The target is a bacterial XRE family transcriptional regulator.

Target sequence: MPRRFIDWEKTGRALELLRGDNLNLRRYVCHELNCENGNCSGDCSTCTYDMDNRISRSELGSVFHVSENVVANWEHGITPVGLDDLLFYCEIAQVALEDIIVYR

Starting binder sequence: SRMEELLRERGLELNSFVVMPRGEGTYIYDVEAKRGKKYVDVTANVVNGEIVGVRVVYFSRKPITEEELEEMVDEAVEAIEEYLREEAQ

The predicted pose of the binder on its target:
């Protein structure tokens, strides 16, 4: 079987889509940044947070403990995202690794 | 690929195609399509094989008229719709 290589530009684009549109990721980030720190009621049934708001690179970076520039580098394929961070993306967004990884 | 063929039939080239779970049984179908140096990104929210919302970004330095942008978007959306119909068969 020929060895496959990750297309980091396209994989980075998939990460950008995940940050922008995945509902599970939005919920996790909202919880970490707004609900646990007393910035919300703690009752999601009455929450006014707009789930149609996309998560910024800065907000995602805070959850991953990296700068927004590091997130941008992942999303543009400049820096390959590490395996630990990929697995965390999968866990919080509730997607499989094959949903993110694009091969050349 | 099949998306590439569908876009070419409509005068567009495929730059990138990603299908991503959105959550709650819904999906994102993202198509980056181009015509020369003019790039459009169409992100479709899909529920039960039907597009329920579309987001569009034009991301090129080349100027584009609103008419040409609408044409590129319409053609890309039609390609996504045909792709979805074929998946349902």
């Amino acid at each position: 079987m020929p060895r496959r290589f990750i297309d980091w530009e396209k994989t980075g684009r998939a990460l950008e889509l995940l940050r922008g549109d995945n509902l599970n990721l939005r919920r996790y980030v909202c919880h970490e940044l707004n609900c646990e720190n007393g910035n919300c009621s703690g009752d999601c049934s009455t929450c006014t947070y707009d789930m149609d708001n996309r998560i910024s690179r800065s907000e995602l970076g805070s959850v991953f403990h990296v700068s927004e520039n590091v997130v941008a580098n992942w999303e543009h394929g400049i820096t390959p995202v590490g395996l630990d961070d990929l697995l965390f993306y999968c866990e919080i967004a509730q997607v499989a690794l094959e949903d993110i990884i694009v091969y050349r | 690929s099949r998306m590439e063929e569908l876009l070419r039939e409509r005068g567009l080239e495929l730059n990138s195609f990603v299908v991503m779970p959105r959550g709650e049984g819904t999906y994102i179908y993202d198509v980056e399509a181009k015509r020369g140096k003019k790039y459009v990104d169409v992100t479709a929210n899909v529920v039960n094989g039907e597009i329920v919302g579309v987001r569009v970004v034009y991301f090129s330095r080349k100027p584009i008229t609103e008419e040409e942008l609408e044409e590129m978007v319409d053609e890309a959306v039609e390609a996504i719709e045909e792709y979805l119909r074929e998946e349902a068969q």

All structures here are modeled, and every verdict on binding is a prediction drawn from them, not a measurement.

In the first round, what does D30L do on the binder's second strand?

Prediction: Affinity is much lower. Binder Asp30 forms a salt bridge with target Arg13 and rests against target Leu17, whereas the variant has no reliable bound arrangement. Leucine could suit a greasy neighbor like Leu17, but it cannot pair with arginine, so the lost charge is a likely cause.

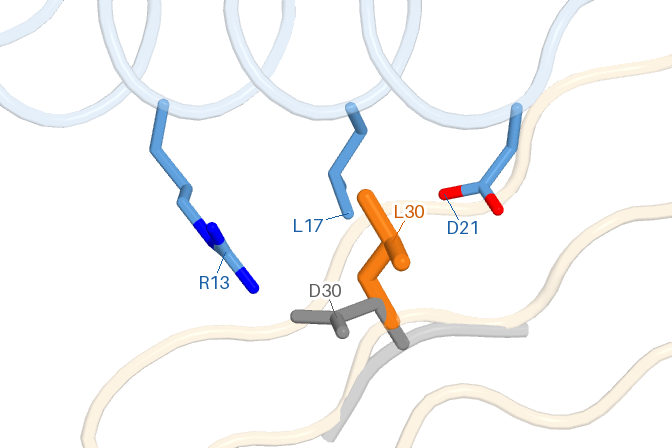
D30L overlaid on the earlier pose near target Arg13, Leu17 and Asp21, with the old side chain gray, the new one orange and target residues blue. Dashes in these pictures mark polar contacts in a single prediction; the text goes by what most predictions agree on, which may be fewer bonds.

What happens with D30E, which lengthens the same side chain and keeps its charge?

Prediction: The effect is negative, and the model cannot place the binder with confidence. Glutamate could in principle pair with target Arg13, so charge alone appears insufficient. Together, the two replacements suggest that this site needs both the acid group and the short reach of aspartate.

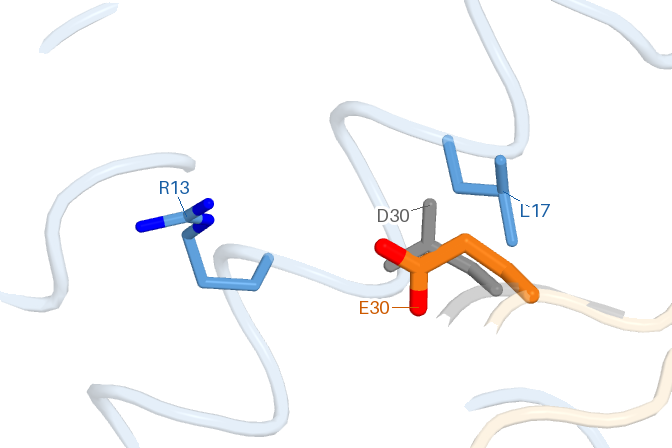
D30E beside target Arg13 and Leu17.

How does M20Y, on the binder's first strand, compare with the running best?

Prediction: Affinity falls sharply. Binder Met20 lies against target Ala14, Leu18 and Asp99, but with tyrosine no dependable complex emerges. A flexible methionine can bend to fit a helical surface, while a broad, rigid ring probably needs more room than this patch offers.

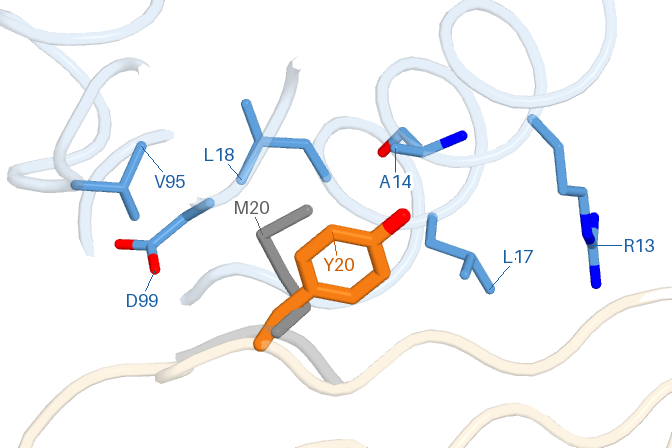
M20Y overlaid on the earlier pose among target Arg13, Ala14, Leu17, Leu18, Val95 and Asp99.

Farther along that strand, what is the effect of R22V?

Prediction: Affinity is lower. Binder Arg22 shares a backbone hydrogen bond with target Leu23 and leans on that residue, although it sits near the like charge of target Arg26. Valine keeps the hydrogen bond but rests on target Asp21 and Asn22 instead. Elsewhere, binder Asn15 and Ser16 reach target Lys10, and binder Ile28 meets target Leu17. These gains do not compensate, perhaps because arginine's long side chain fits better along Leu23.

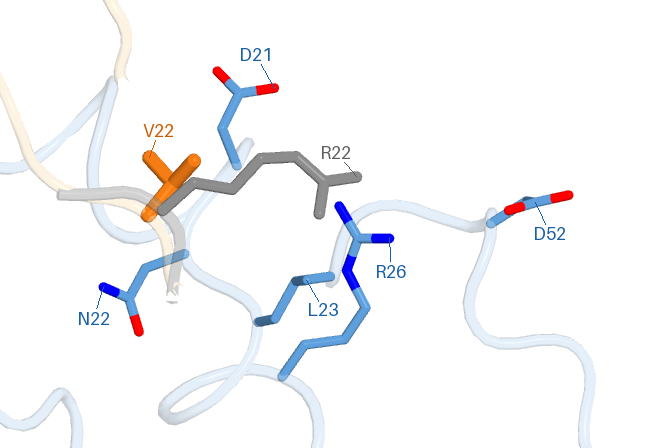
R22V with target Asp21, Asn22, Leu23, Arg26 and Asp52.

What about an aromatic side chain at that position, R22Y?

Prediction: The effect is strongly negative. No trustworthy pose remains to show the hydrogen bond or packing that binder Arg22 makes with target Leu23. Tyrosine has size but lacks arginine's flexibility and charge, so bulk alone seems a poor substitute.

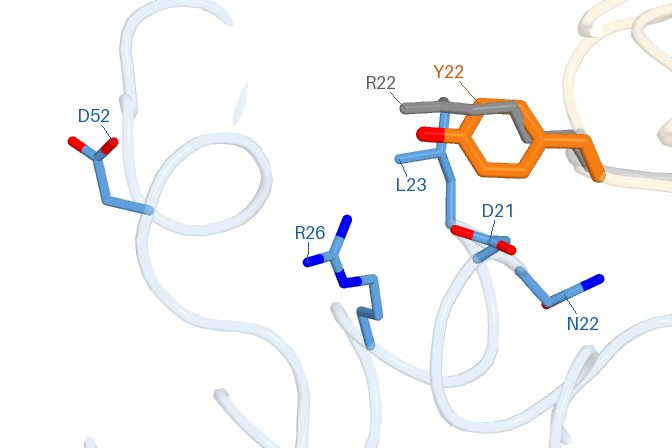
R22Y near target Asp21, Asn22, Leu23, Arg26 and Asp52.

How does the binder respond to P21K, also on its first strand?

Prediction: Affinity drops. Binder Pro21 uses its backbone to hydrogen-bond with target Asn22 and nestles against target Val95 and Asp99. Lysine retains the bond, loses the packing and forms no salt bridge with Asp99. Binder Val18 gains contact with target Ala14, and binder Arg22 pairs with target Asp21, but binder Glu24 lets go of target Leu23 and Arg27. Proline's compact ring may both fill this spot and position the nearby loop.

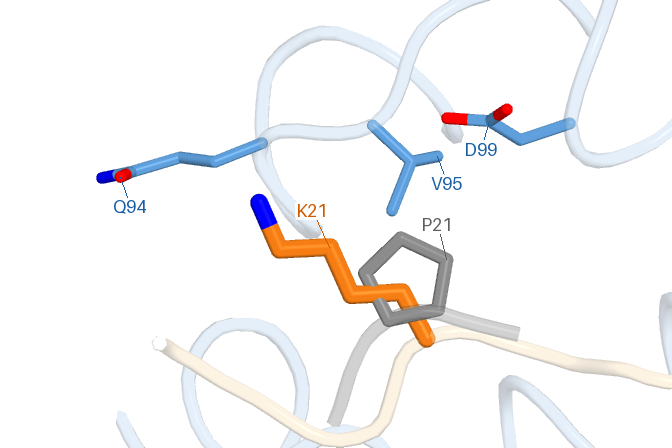
P21K alongside target Gln94, Val95 and Asp99.

What follows from R22A/E24G, in the first strand and the loop after it?

Prediction: The effect is negative, and the binder's placement becomes uncertain. Both original side chains touch target Leu23, and binder Glu24 also forms a salt bridge with target Arg27. Alanine and glycine offer little surface and no charge, and glycine may loosen the loop. This round cannot apportion the loss between them.

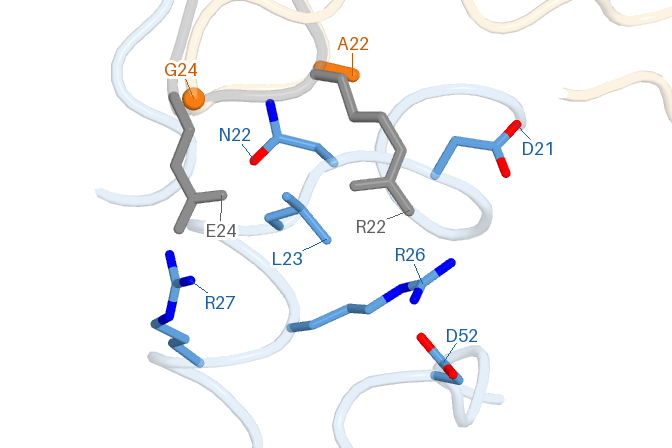
R22A/E24G with target Asp21, Asn22, Leu23, Arg26, Arg27 and Asp52.

How does T26A/E32D, on the binder's second strand, fare?

Prediction: Affinity is higher, and this variant becomes the running best. Binder position 26 has no lasting contact with the target before or after. Binder Glu32 only grazes target Arg13, and the shorter aspartate makes no consistent contact. The gains appear elsewhere, as binder Met20 meets target Leu17 and binder Arg22 forms a salt bridge with target Asp21. The benefit may therefore be indirect, and neither replacement can be credited alone.

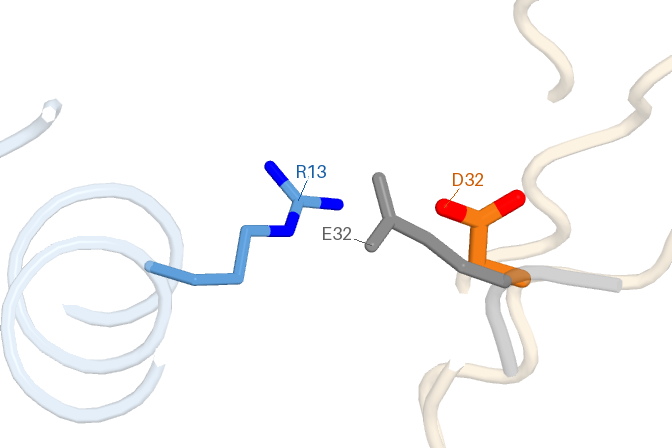
E32D near target Arg13.

Starting from that design, what does R22I/T43S do?

Prediction: Affinity is far lower, with no convincing complex. In the running best, binder Arg22 engages both the charge and the backbone of target Asp21, which isoleucine's side chain cannot do. Binder Thr43, on the third strand, just brushes target Arg13, Leu17 and Asp21, and serine removes its methyl group. Losing the arginine is the more obvious suspect, but this round does not separate the two.

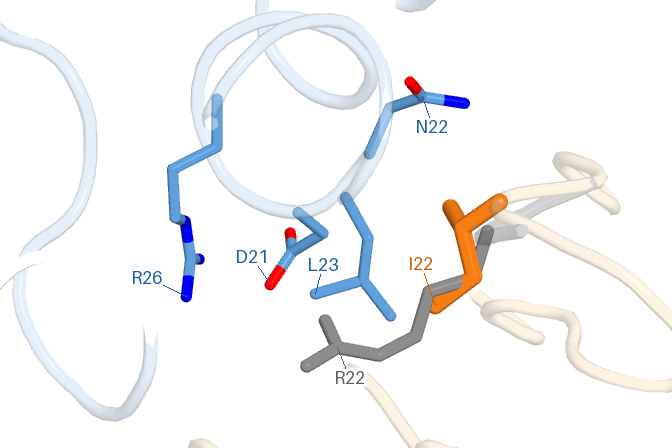
R22I overlaid on the earlier pose by target Asp21, Asn22, Leu23 and Arg26.

What does T43Y do on the third strand?

Prediction: The effect is negative and large. Binder Thr43 makes only glancing contact with target Arg13, Leu17 and Asp21, yet tyrosine leaves the model without a credible pose. Light contact need not mean spare room, and the ring may crowd target residues that neighboring binder side chains rely on.

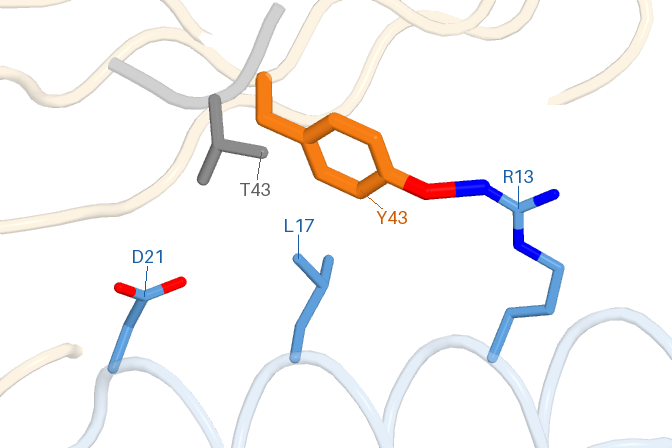
T43Y facing target Arg13, Leu17 and Asp21.

How does R22V behave in the running best, which carries T26A/E32D?

Prediction: Affinity falls steeply, and this time the binder finds no reliable position. The penalty may be larger than before because binder Arg22 now has a salt bridge with target Asp21, which valine cannot supply.

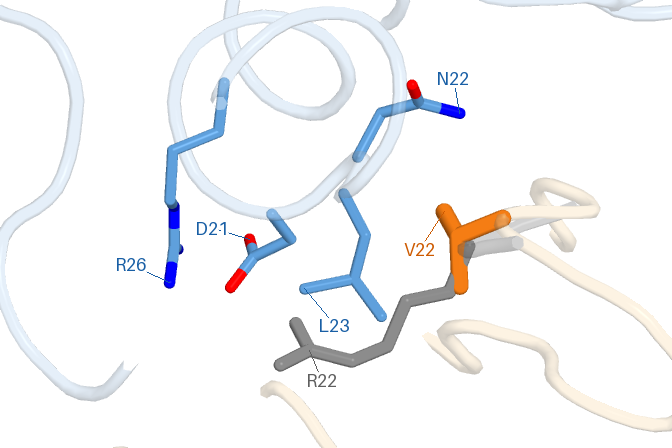
R22V overlaid on the earlier pose near target Asp21, Asn22, Leu23 and Arg26.

In the binder's loop, what is the effect of E24D?

Prediction: The effect is positive, and the replacement joins the running best. Like glutamate, aspartate touches target Leu23 and forms a salt bridge with target Arg27, while binder Met20 loses contact with target Leu17. The contacts do not explain the gain, though a shorter acid may give up less freedom of movement on pairing.

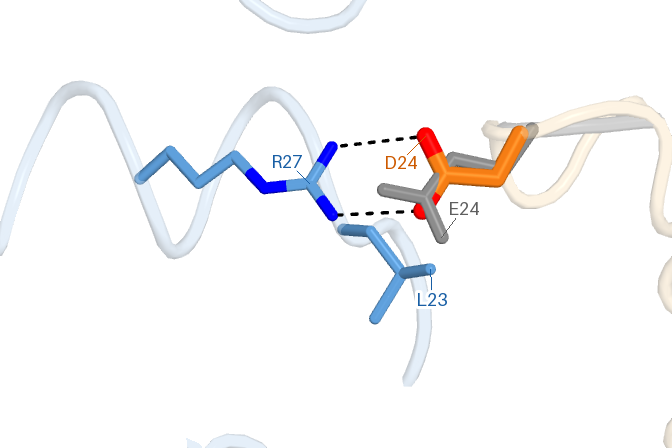
E24D beside target Leu23 and Arg27.

With Asp24 in the binder, what does R22V do?

Prediction: Affinity is much lower, and the bound arrangement is unresolved. Binder Arg22 still links target Asp21 and Leu23 in the running best, and the shortened loop residue does not appear to make it dispensable.

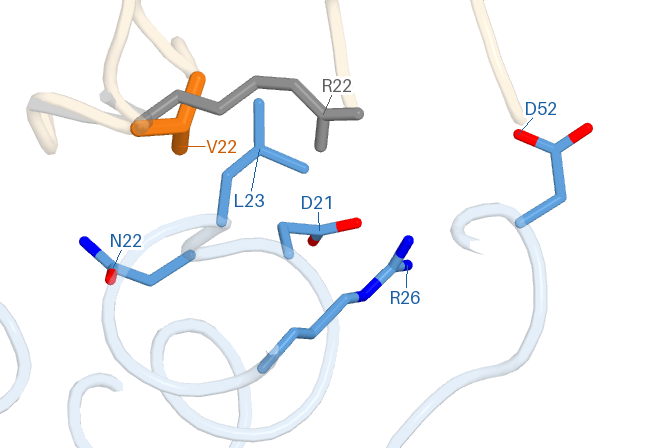
R22V among target Asp21, Asn22, Leu23, Arg26 and Asp52.

What happens when R22D reverses the charge at this position?

Prediction: The effect is strongly negative. The binder adopts a different pose, in which its Asp22 merely skims target Ile78. An acid might seem suited to nearby target Arg26, but in the original pose it would also face target Asp21. Trading that salt bridge for repulsion plausibly helps displace the binder.

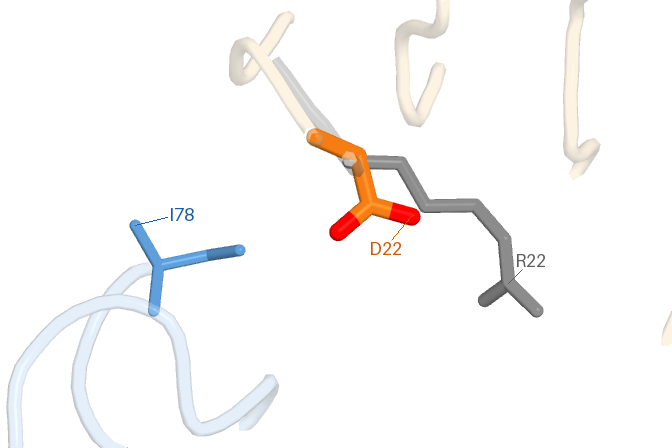
R22D near target Ile78, with the old binder laid onto the new pose.

What does R22I do on its own?

Prediction: Affinity drops substantially, and no pose is well supported. Isoleucine might pack against target Leu23, but it has neither arginine's reach nor its polar tip for target Asp21. In this background, the replacement is damaging even without T43S.

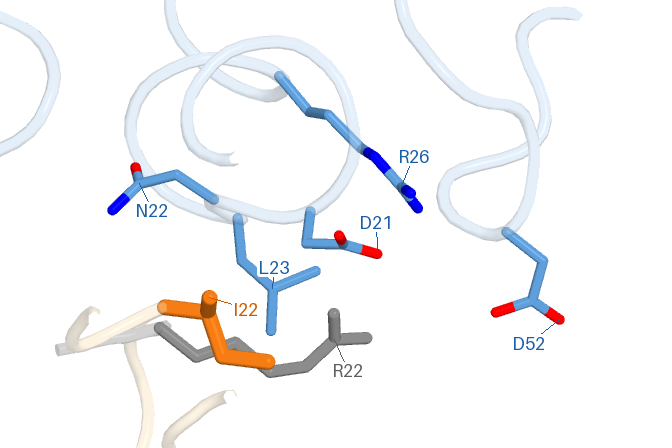
R22I with target Asp21, Asn22, Leu23, Arg26 and Asp52.

Back on the first strand, how does M20V compare with the running best?

Prediction: Affinity is higher, and the replacement is kept. Binder Met20 touches target Ala14 and Leu18, and valine holds both while adding target Leu17. Binder Val18 also gains target Arg13 and Ala14, and binder Ile28 gains target Leu17, although binder Asp24 slips off target Leu23. Valine favors strands, and its small size probably lets this one settle closer to the target helix, consistent with the poor result for tyrosine.

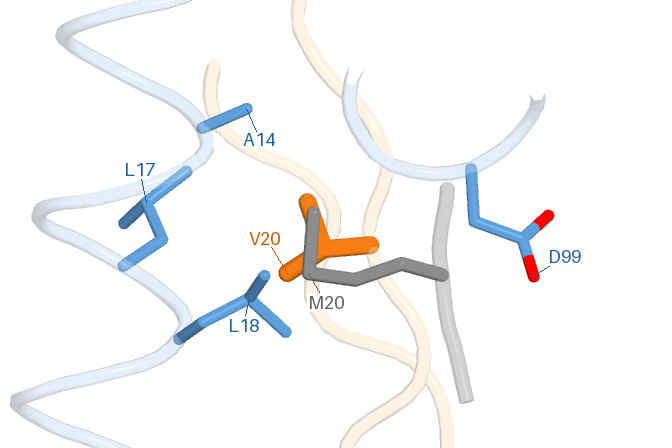
M20V against target Ala14, Leu17, Leu18 and Asp99.

The best design overall carries M20V/E24D/T26A/E32D. Its predicted affinity is far higher than that of the starting binder, and its interface is modeled with confidence.

Final binder sequence: SRMEELLRERGLELNSFVVVPRGDGAYIYDVDAKRGKKYVDVTANVVNGEIVGVRVVYFSRKPITEEELEEMVDEAVEAIEEYLREEAQ

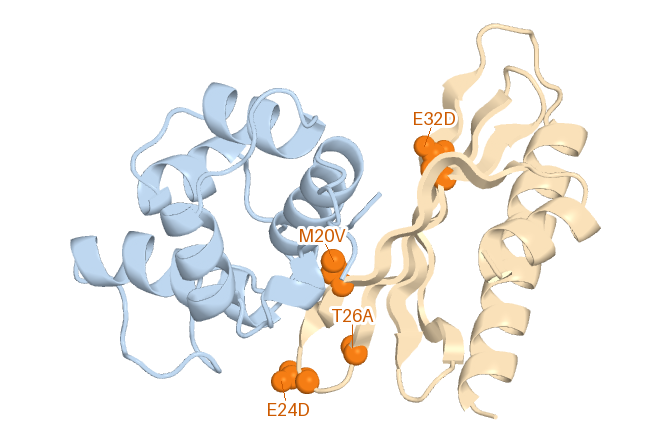
The whole final complex, with the target pale blue, the binder pale orange and side chains that differ from the start as orange spheres.

For this target, the predictions favor a close-fitting hydrophobic center. Binder Val18, Val20 and Ile28 together cover target Ala14, Leu17 and Leu18, with a compact side chain preferred at position 20. Binder Pro21 packs against target Val95 and Asp99, while the backbone at binder positions 21 and 22 hydrogen-bonds with target Asn22 and Leu23.

Around that center, they favor matched charges of the right length. Aspartate is preferred to glutamate at binder position 30, facing target Arg13, and at binder position 24, facing target Arg27. Arginine at binder position 22 pairs with target Asp21 and outperforms every alternative tried, despite nearby target Arg26. Binder Asp41 and Arg55 also form salt bridges with target Arg13 and Asp21, respectively, though neither is tested by replacement. Binder Ala26 and Asp32 are supported only as a pair.

The predictions argue against bulky rings at binder positions 20 and 43, lysine in place of binder Pro21, and giving up the charge of binder Arg22 or Asp30 for a hydrophobic side chain.